User: The target is a YciI-like protein from Neobacillus, possibly one domain of it, and the binder is a nanobody.

Target: MEQLYFLETAIPKKENWLQNMTEEEKAVMAQHFAYVNQLFSEGKIFFSGACTDGAMGIIIYQAESYESAFEMFQNDPLVKSGITNTDLHPFKAGHMQ

Starting binder: QVQLVESGGGVVQPGRSLRLSCAASGSISGLVDMGWYRQAPGKQRELVASILIIIGVTNYADSVKGRFTISRDNSKNTMYLQMNSLKPEDTAVYYCYADVGTRNDPGFYSLDKYWGQGTQVTVSS

In silico complex, binder last:
């Protein structure tokens, strides 16, 4: 089966959010990091990272279908919490080193 | 349990530099951010600098911007505060801290804050 790629974006709702997270928001981020680490170890995440200026965070899922990727997206604690604006898009890499 | 051990404090003349170290040990796999607070006699403890561990985003108090630099050596689990152009107003006990997420149940996390014992920095002629 061919592997497909799907991009999760997370965009802060507040200015300077990374510098000003509340304790509750930090707890959500801890849950989020644990989730991402688990999926990465299972081979379900190709790439993840964040803009250091705080513009957005991203996850690129590896999945066989949109439905599989969407299930992983929906189960992300960051997505469930609603503390950021999140979205999921089909993705294709143009260039990679 | 997380243990934090500071070092590098001392007495220096104005305009000189110091480098503080904070070594973290124990259950640090859920580390979210680390940083430094300081407390001068008769004053409230104030945030000096912090770093969000995963992506390295830093934050500084206005009074230290451009003079202090926070950094981390991932291979040694050690955080540093480089303090340049020190002023008498920087005199304080400096405390490192760490916020650590701990998974208690599926879908539940607690965020625990740990503190070092503090290291004295004195800037005087």
């Amino acid at each position: 089966m061919e592997q497909l790629y799907f991009l999760e974006t997370a965009i802060p709702k507040k200015e300077n959010w990374l510098q000003n997270m509340t304790e509750e928001e930090k707890a959500v981020m801890a849950q989020h990091f644990a989730y991402v680490n688990q999926l990465f170890s299972e081979g379900k995440i190709f790439f993840s990272g964040a803009c250091t200026d705080g513009a957005m965070g991203i996850i690129i899922y590896q999945a066989e279908s949109y439905e599989s990727a969407f299930e992983m997206f929906q189960n992300d604690p960051l997505v469930k919490s609603g503390i950021t604006n999140t979205d999921l898009h089909p993705f294709k890499a143009g260039h990679m080193q | 349990q997380v243990q934090l051990v500071e070092s590098g404090g001392g007495v220096v003349q104005p305009g000189r530099s110091l480098r503080l170290s904070c070594a973290a040990s124990g259950s640090i796999s859920g580390l979210v951010d680390m940083g430094w607070y300081r407390q001068a006699p008769g004053k409230q403890r104030e945030l000096v600098a912090s770093i969000l561990i995963i992506i390295g985003v830093t934050n500084y108090a206005d009074s230290v911007k451009g003079r202090f630099t926070i950094s981390r050596d991932n291979s040694k689990n050690t955080m540093y505060l480089q303090m340049n152009s020190l002023k008498p107003e920087d005199t304080a006990v400096y405390y490192c801290y760490a916020d650590v997420g701990t998974r208690n149940d599926p879908g539940f996390y607690s965020l625990d804050k740990y503190w070092g014992q503090g290291t004295q920095v004195t800037v005087s002629s």

How does this design sit?

Model: The structures and the effects of each sequence change are inferred by computation, not measured. Numbering is sequential along each chain, not by an antibody scheme.

The binder lies mostly against a helical stretch of the target. In CDR1, Val32 touches target Ala30 and Asp33 forms a salt bridge with target Lys26. In CDR2, Leu52 meets target Met21, Ile54 meets Phe33, Ile55 meets Ala50, Val57 meets Leu18 and Thr52, and Asn59 meets Gln19.

In CDR3, Tyr109 covers target Ala30, Gln31 and Ala34, while Leu111 rests on Glu23, Lys26 and Ala27. Binder Asp99 also pairs with target Lys26, close to the like-charged Glu23, which forms a salt bridge with binder Lys113.

User: Is the Ile55Leu mutant predicted to bind the target more strongly?

Model: No, its predicted binding is comparable. Isoleucine at this CDR2 position packs against Ala50 on a target strand. Leucine keeps that contact and also reaches target Leu18, but the similar hydrophobic side chain brings no clear gain. The starting design remains the current lead.

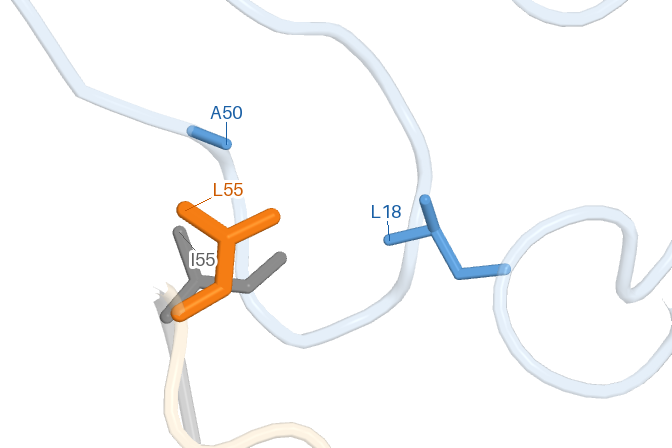
Ile55Leu beside target Leu18 and Ala50, with the old side chain gray, the new one orange and target residues blue. Each close-up shows one of several predicted models, with close polar atoms joined by dashes; the text counts only contacts that most of the models share.

User: Does Lys113Tyr damage the interface?

Model: Yes, binding is predicted to suffer. Lys113 in CDR3 pairs with target Glu23, whereas the tyrosine mutant has no reliably modelled position on the target. Losing a positive charge near the glutamate may contribute. Lysine stays.

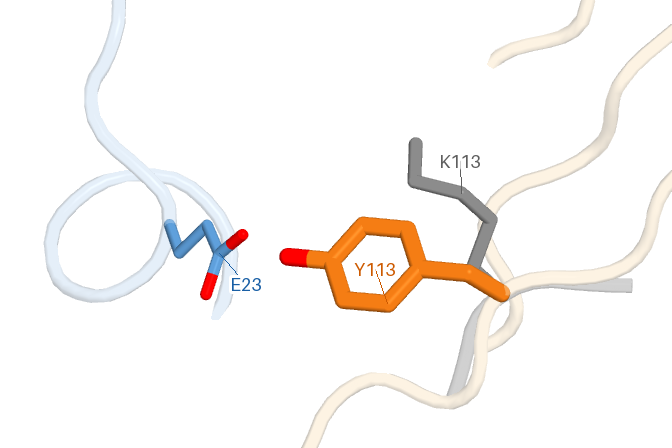
Lys113Tyr shown with target Glu23.

User: Is Ile55Glu expected to increase affinity?

Model: No, little change is expected. Glutamate still touches target Ala50 and adds Phe33. Elsewhere, binder Asp33 now packs against target Lys26, and binder Leu52 against target Leu18. Target Glu23 loses both its salt bridge with Lys113 and its unfavorable closeness to Asp99. These shifts may cancel, and position 55 seems tolerant even of charge. The current lead keeps isoleucine.

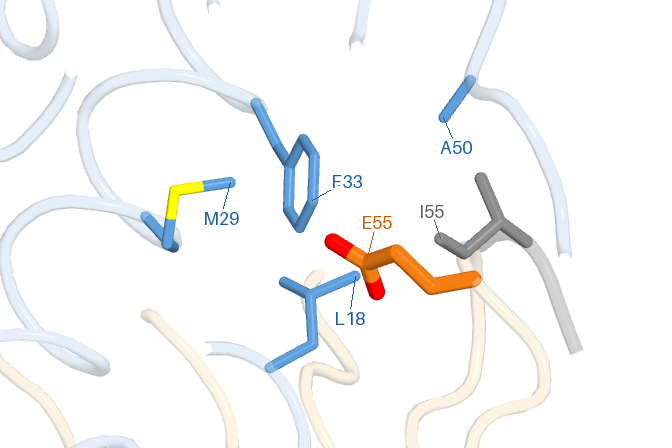
Ile55Glu among target Leu18, Met29, Phe33 and Ala50.

User: How does Asp33Gly compare with the current lead in affinity?

Model: It is predicted to fall short. Glycine removes the CDR1 carboxylate that pairs with target Lys26, and the mutant cannot be placed on the target with confidence. The salt bridge may help anchor the binder, though glycine could also loosen the loop. The replacement is dropped.

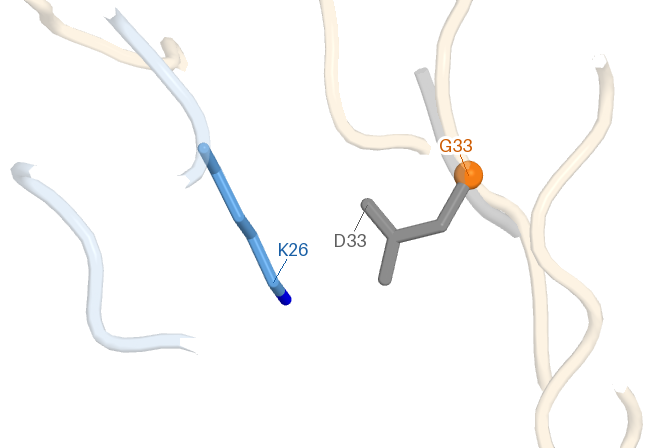
Asp33Gly near target Lys26, with the mutant laid onto the earlier design's pose.

User: What's Asp33Thr likely to do to binding?

Model: Diminish it, by the prediction. Threonine restores a small polar side chain, but cannot form a salt bridge with target Lys26, and the binding pose is again uncertain. This points toward the missing charge as the cost shared with glycine. Asp33 is retained.

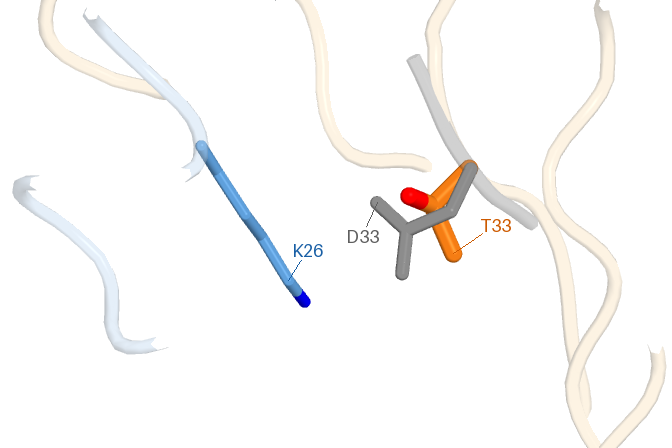
Asp33Thr near target Lys26, with the mutant superimposed on the earlier design's pose.

User: Give a verdict on Tyr109Trp: tighter, looser or the same?

Model: Tighter, as modelled. Both CDR3 aromatics lie on target Ala30, Gln31 and Ala34. Alanines leave a helix face fairly flat, and the broader tryptophan ring plausibly covers it better. Binder Val32 and Asp33 also gain packing against target Lys26. Target Glu23 is no longer close to Asp99 or salt-bridged to Lys113. This mutant becomes the current lead.

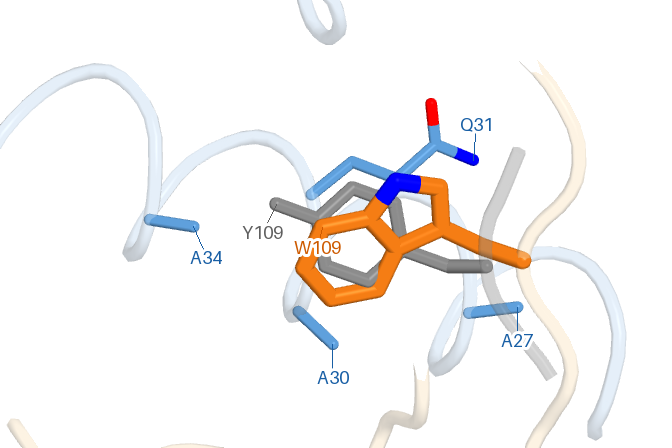
Tyr109Trp against target Ala27, Ala30, Gln31 and Ala34.

User: Is the Leu111Ile mutant predicted to bind more strongly?

Model: No, it appears comparable in the prediction. In the current lead, Leu111 of CDR3 rests on target Glu23 and Lys26. Isoleucine keeps both and adds target Ala27, which binder Trp109 now reaches too, while binder Asp33 loses its packing against Lys26. Either branched hydrophobic residue seems to suit the aliphatic stems of these charged side chains. Leucine stays.

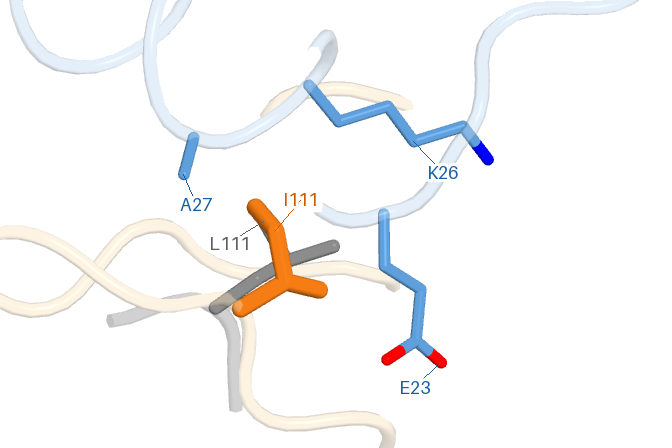
Leu111Ile beside target Glu23, Lys26 and Ala27.

User: Does Lys113Ser harm the interface?

Model: Yes, predicted binding suffers severely, and no dependable pose emerges. Binder Lys113 only grazes target Glu23 in the current lead, so direct contact does not explain so large a loss. Since tyrosine also fares worse, lysine may supply useful charge at a distance or support the shape of CDR3. It is kept.

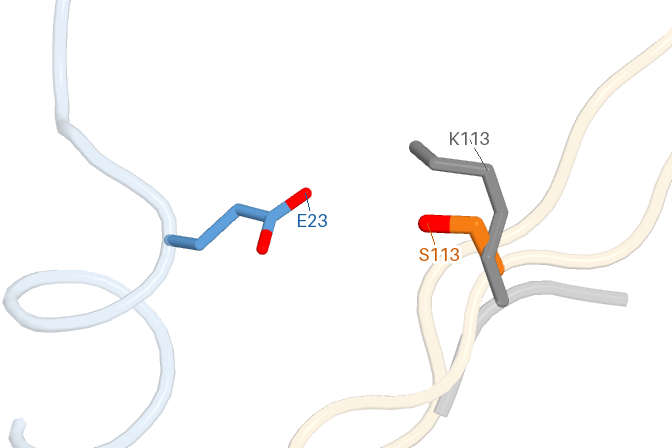
Lys113Ser shown with target Glu23.

User: Is Asp99Ala expected to raise affinity?

Model: No, a decrease is expected. Asp99 in CDR3 forms a salt bridge with target Lys26, while alanine makes no consistent contact with the target. Binder Asp33 also loses its packing on Lys26, and binder Val57 its contact with target Thr52. The lysine appears best held by both aspartates, so Asp99 remains.

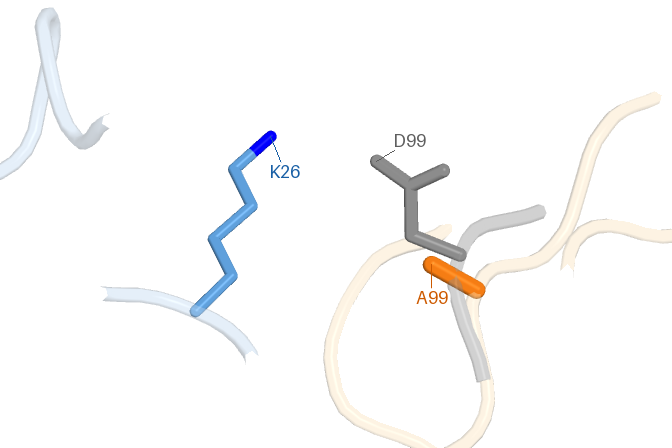
Asp99Ala next to target Lys26.

User: How does Gly30His compare with the current lead?

Model: It is predicted to outperform it. The binder's Gly30, in CDR1, only brushes the target's Ala30. Histidine brushes that residue and target Ala34 as well. It might extend coverage of the helix or restrain a flexible loop, but such faint contacts leave the reason unclear. His30 joins Trp109 in the current lead.

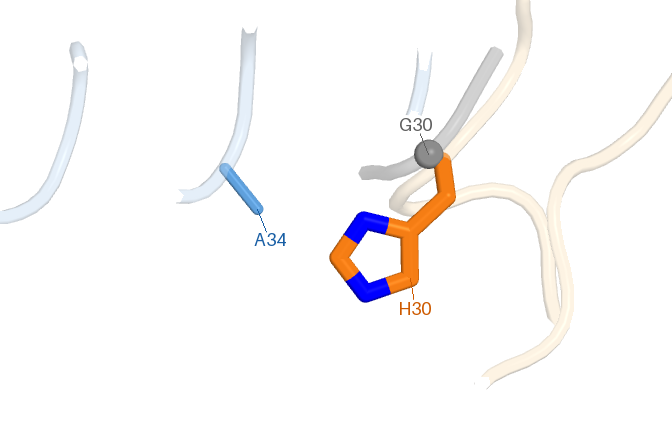
Gly30His near target Ala34.

User: What's Gly101Ala likely to do to binding?

Model: The prediction is that it weakens it. Glycine and alanine at this CDR3 position both make only marginal contact with target Ala30, but in the mutant, binder Val32 no longer packs on that residue. The added methyl group may crowd its neighbors or alter the loop's turn. Glycine stays.

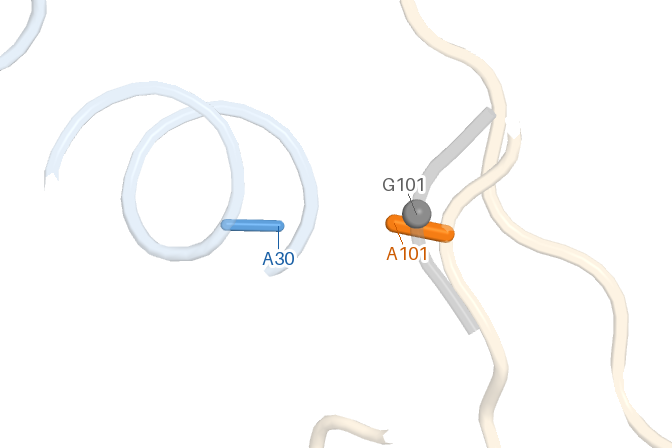
Gly101Ala close to target Ala30.

User: And the verdict on Ser110Gln: tighter, looser or the same?

Model: Looser, as computed. Serine sits between binder Trp109 and Leu111 and scarcely reaches target Ala27. The longer glutamine does no more, and the contacts offer no explanation for the decline. The current lead keeps serine.

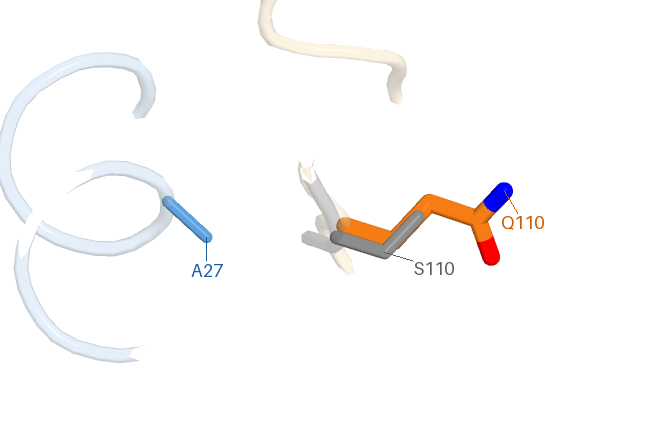
Ser110Gln close to target Ala27.

User: Is the Trp109Tyr mutant predicted to bind more strongly?

Model: No, it is predicted to bind far more weakly. In the current lead, tryptophan spans target Ala27, Ala30, Gln31 and Ala34, while tyrosine holds only the last two. The salt bridge between binder Lys113 and target Glu23 returns, but evidently does not compensate. With binder His30 present, the broader ring is again favored, and Trp109 stays.

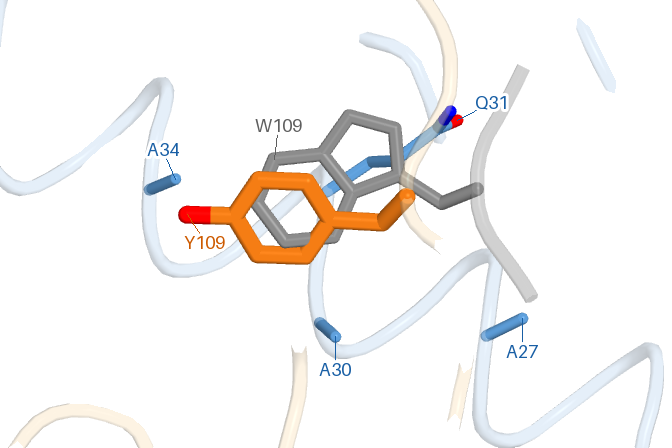
Trp109Tyr over target Ala27, Ala30, Gln31 and Ala34.

User: Does Trp109Asn damage the interface?

Model: Yes, predicted binding drops sharply, and the binder's placement becomes uncertain. A short, polar asparagine probably cannot cover the stretch from target Ala27 to Ala34 as tryptophan does. Together with the tyrosine result, this suggests a need for a large nonpolar surface. The replacement is not kept.

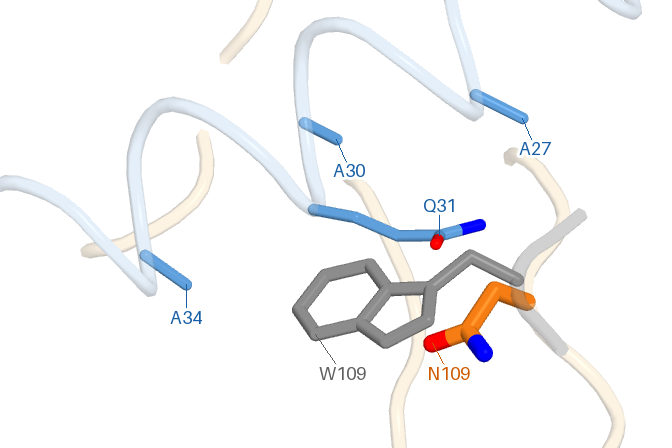
Trp109Asn with target Ala27, Ala30, Gln31 and Ala34.

User: Is Asp33Arg expected to increase affinity?

Model: No, a large decrease is expected. Binder Asp33 both packs against target Lys26 and pairs with its charge, whereas the arginine mutant yields no trustworthy pose. Arginine would bring bulk and a positive charge toward the lysine. Removing the negative charge with glycine or threonine is already unfavorable, and reversing it plausibly adds repulsion. Aspartate stays.

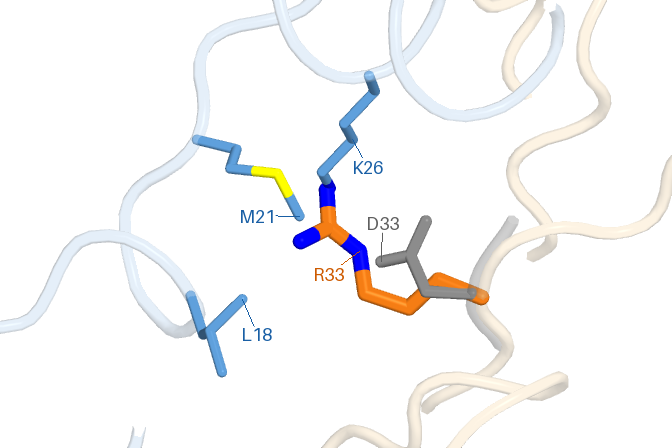
Asp33Arg with target Leu18, Met21 and Lys26, the mutant being laid onto the earlier design's pose.

User: How does Ile54Trp compare with the current lead in affinity?

Model: It comes out ahead in the prediction. Isoleucine at this CDR2 position packs only on target Phe33, while tryptophan also reaches Leu18 and Met29. Neighboring binder Ile55 gains contact with target Thr52. The large ring probably fills out a hydrophobic patch that isoleucine only partly covers. The replacement is carried forward.

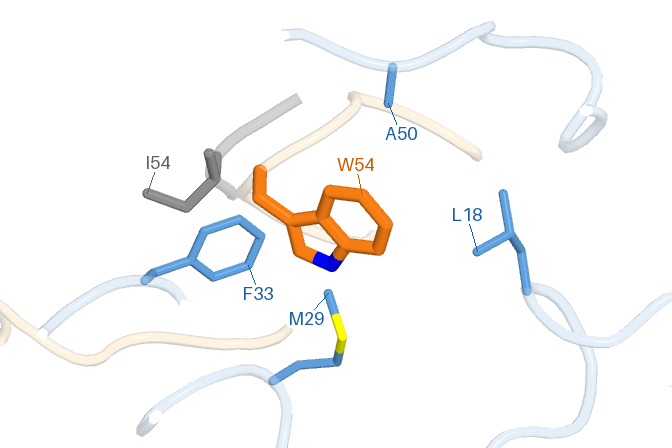
Ile54Trp among target Leu18, Met29, Phe33 and Ala50.

User: Which design is best overall?

Model: It is Gly30His/Ile54Trp/Tyr109Trp, which has a confidently modelled interface and is predicted to bind far better than the starting design.

Final binder: QVQLVESGGGVVQPGRSLRLSCAASGSISHLVDMGWYRQAPGKQRELVASILIWIGVTNYADSVKGRFTISRDNSKNTMYLQMNSLKPEDTAVYYCYADVGTRNDPGFWSLDKYWGQGTQVTVSS

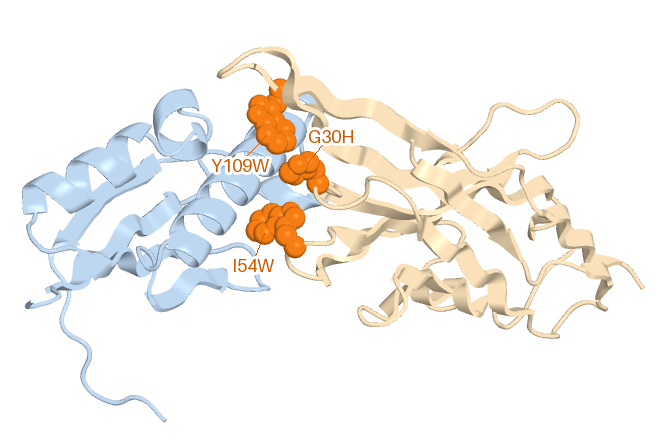
The whole final complex, with the target pale blue, the binder pale orange and the side chains that differ from the start as orange spheres.

User: What does this target want from a binder?

Model: The predictions favor large aromatic side chains on two patches and negative charge at a lysine. Binder Trp54 covers target Leu18, Met29 and Phe33, and binder Trp109 lies along target Ala30, Gln31 and Ala34. Binder Asp33 and Asp99 both pair with target Lys26.

Around these, binder Val32, Leu52 and Val57 supply hydrophobic packing, though none is tested by replacement. Binder position 111 accepts leucine or isoleucine, and position 55 tolerates isoleucine, leucine or glutamate. Histidine is preferred to glycine at binder position 30, for reasons the contacts leave open.

The predictions argue against shrinking Trp109, removing either aspartate's charge, and especially placing arginine at binder position 33. They also favor keeping binder Gly101, Ser110 and Lys113, where the replacements tried lower predicted binding even though these residues make little direct contact with the target.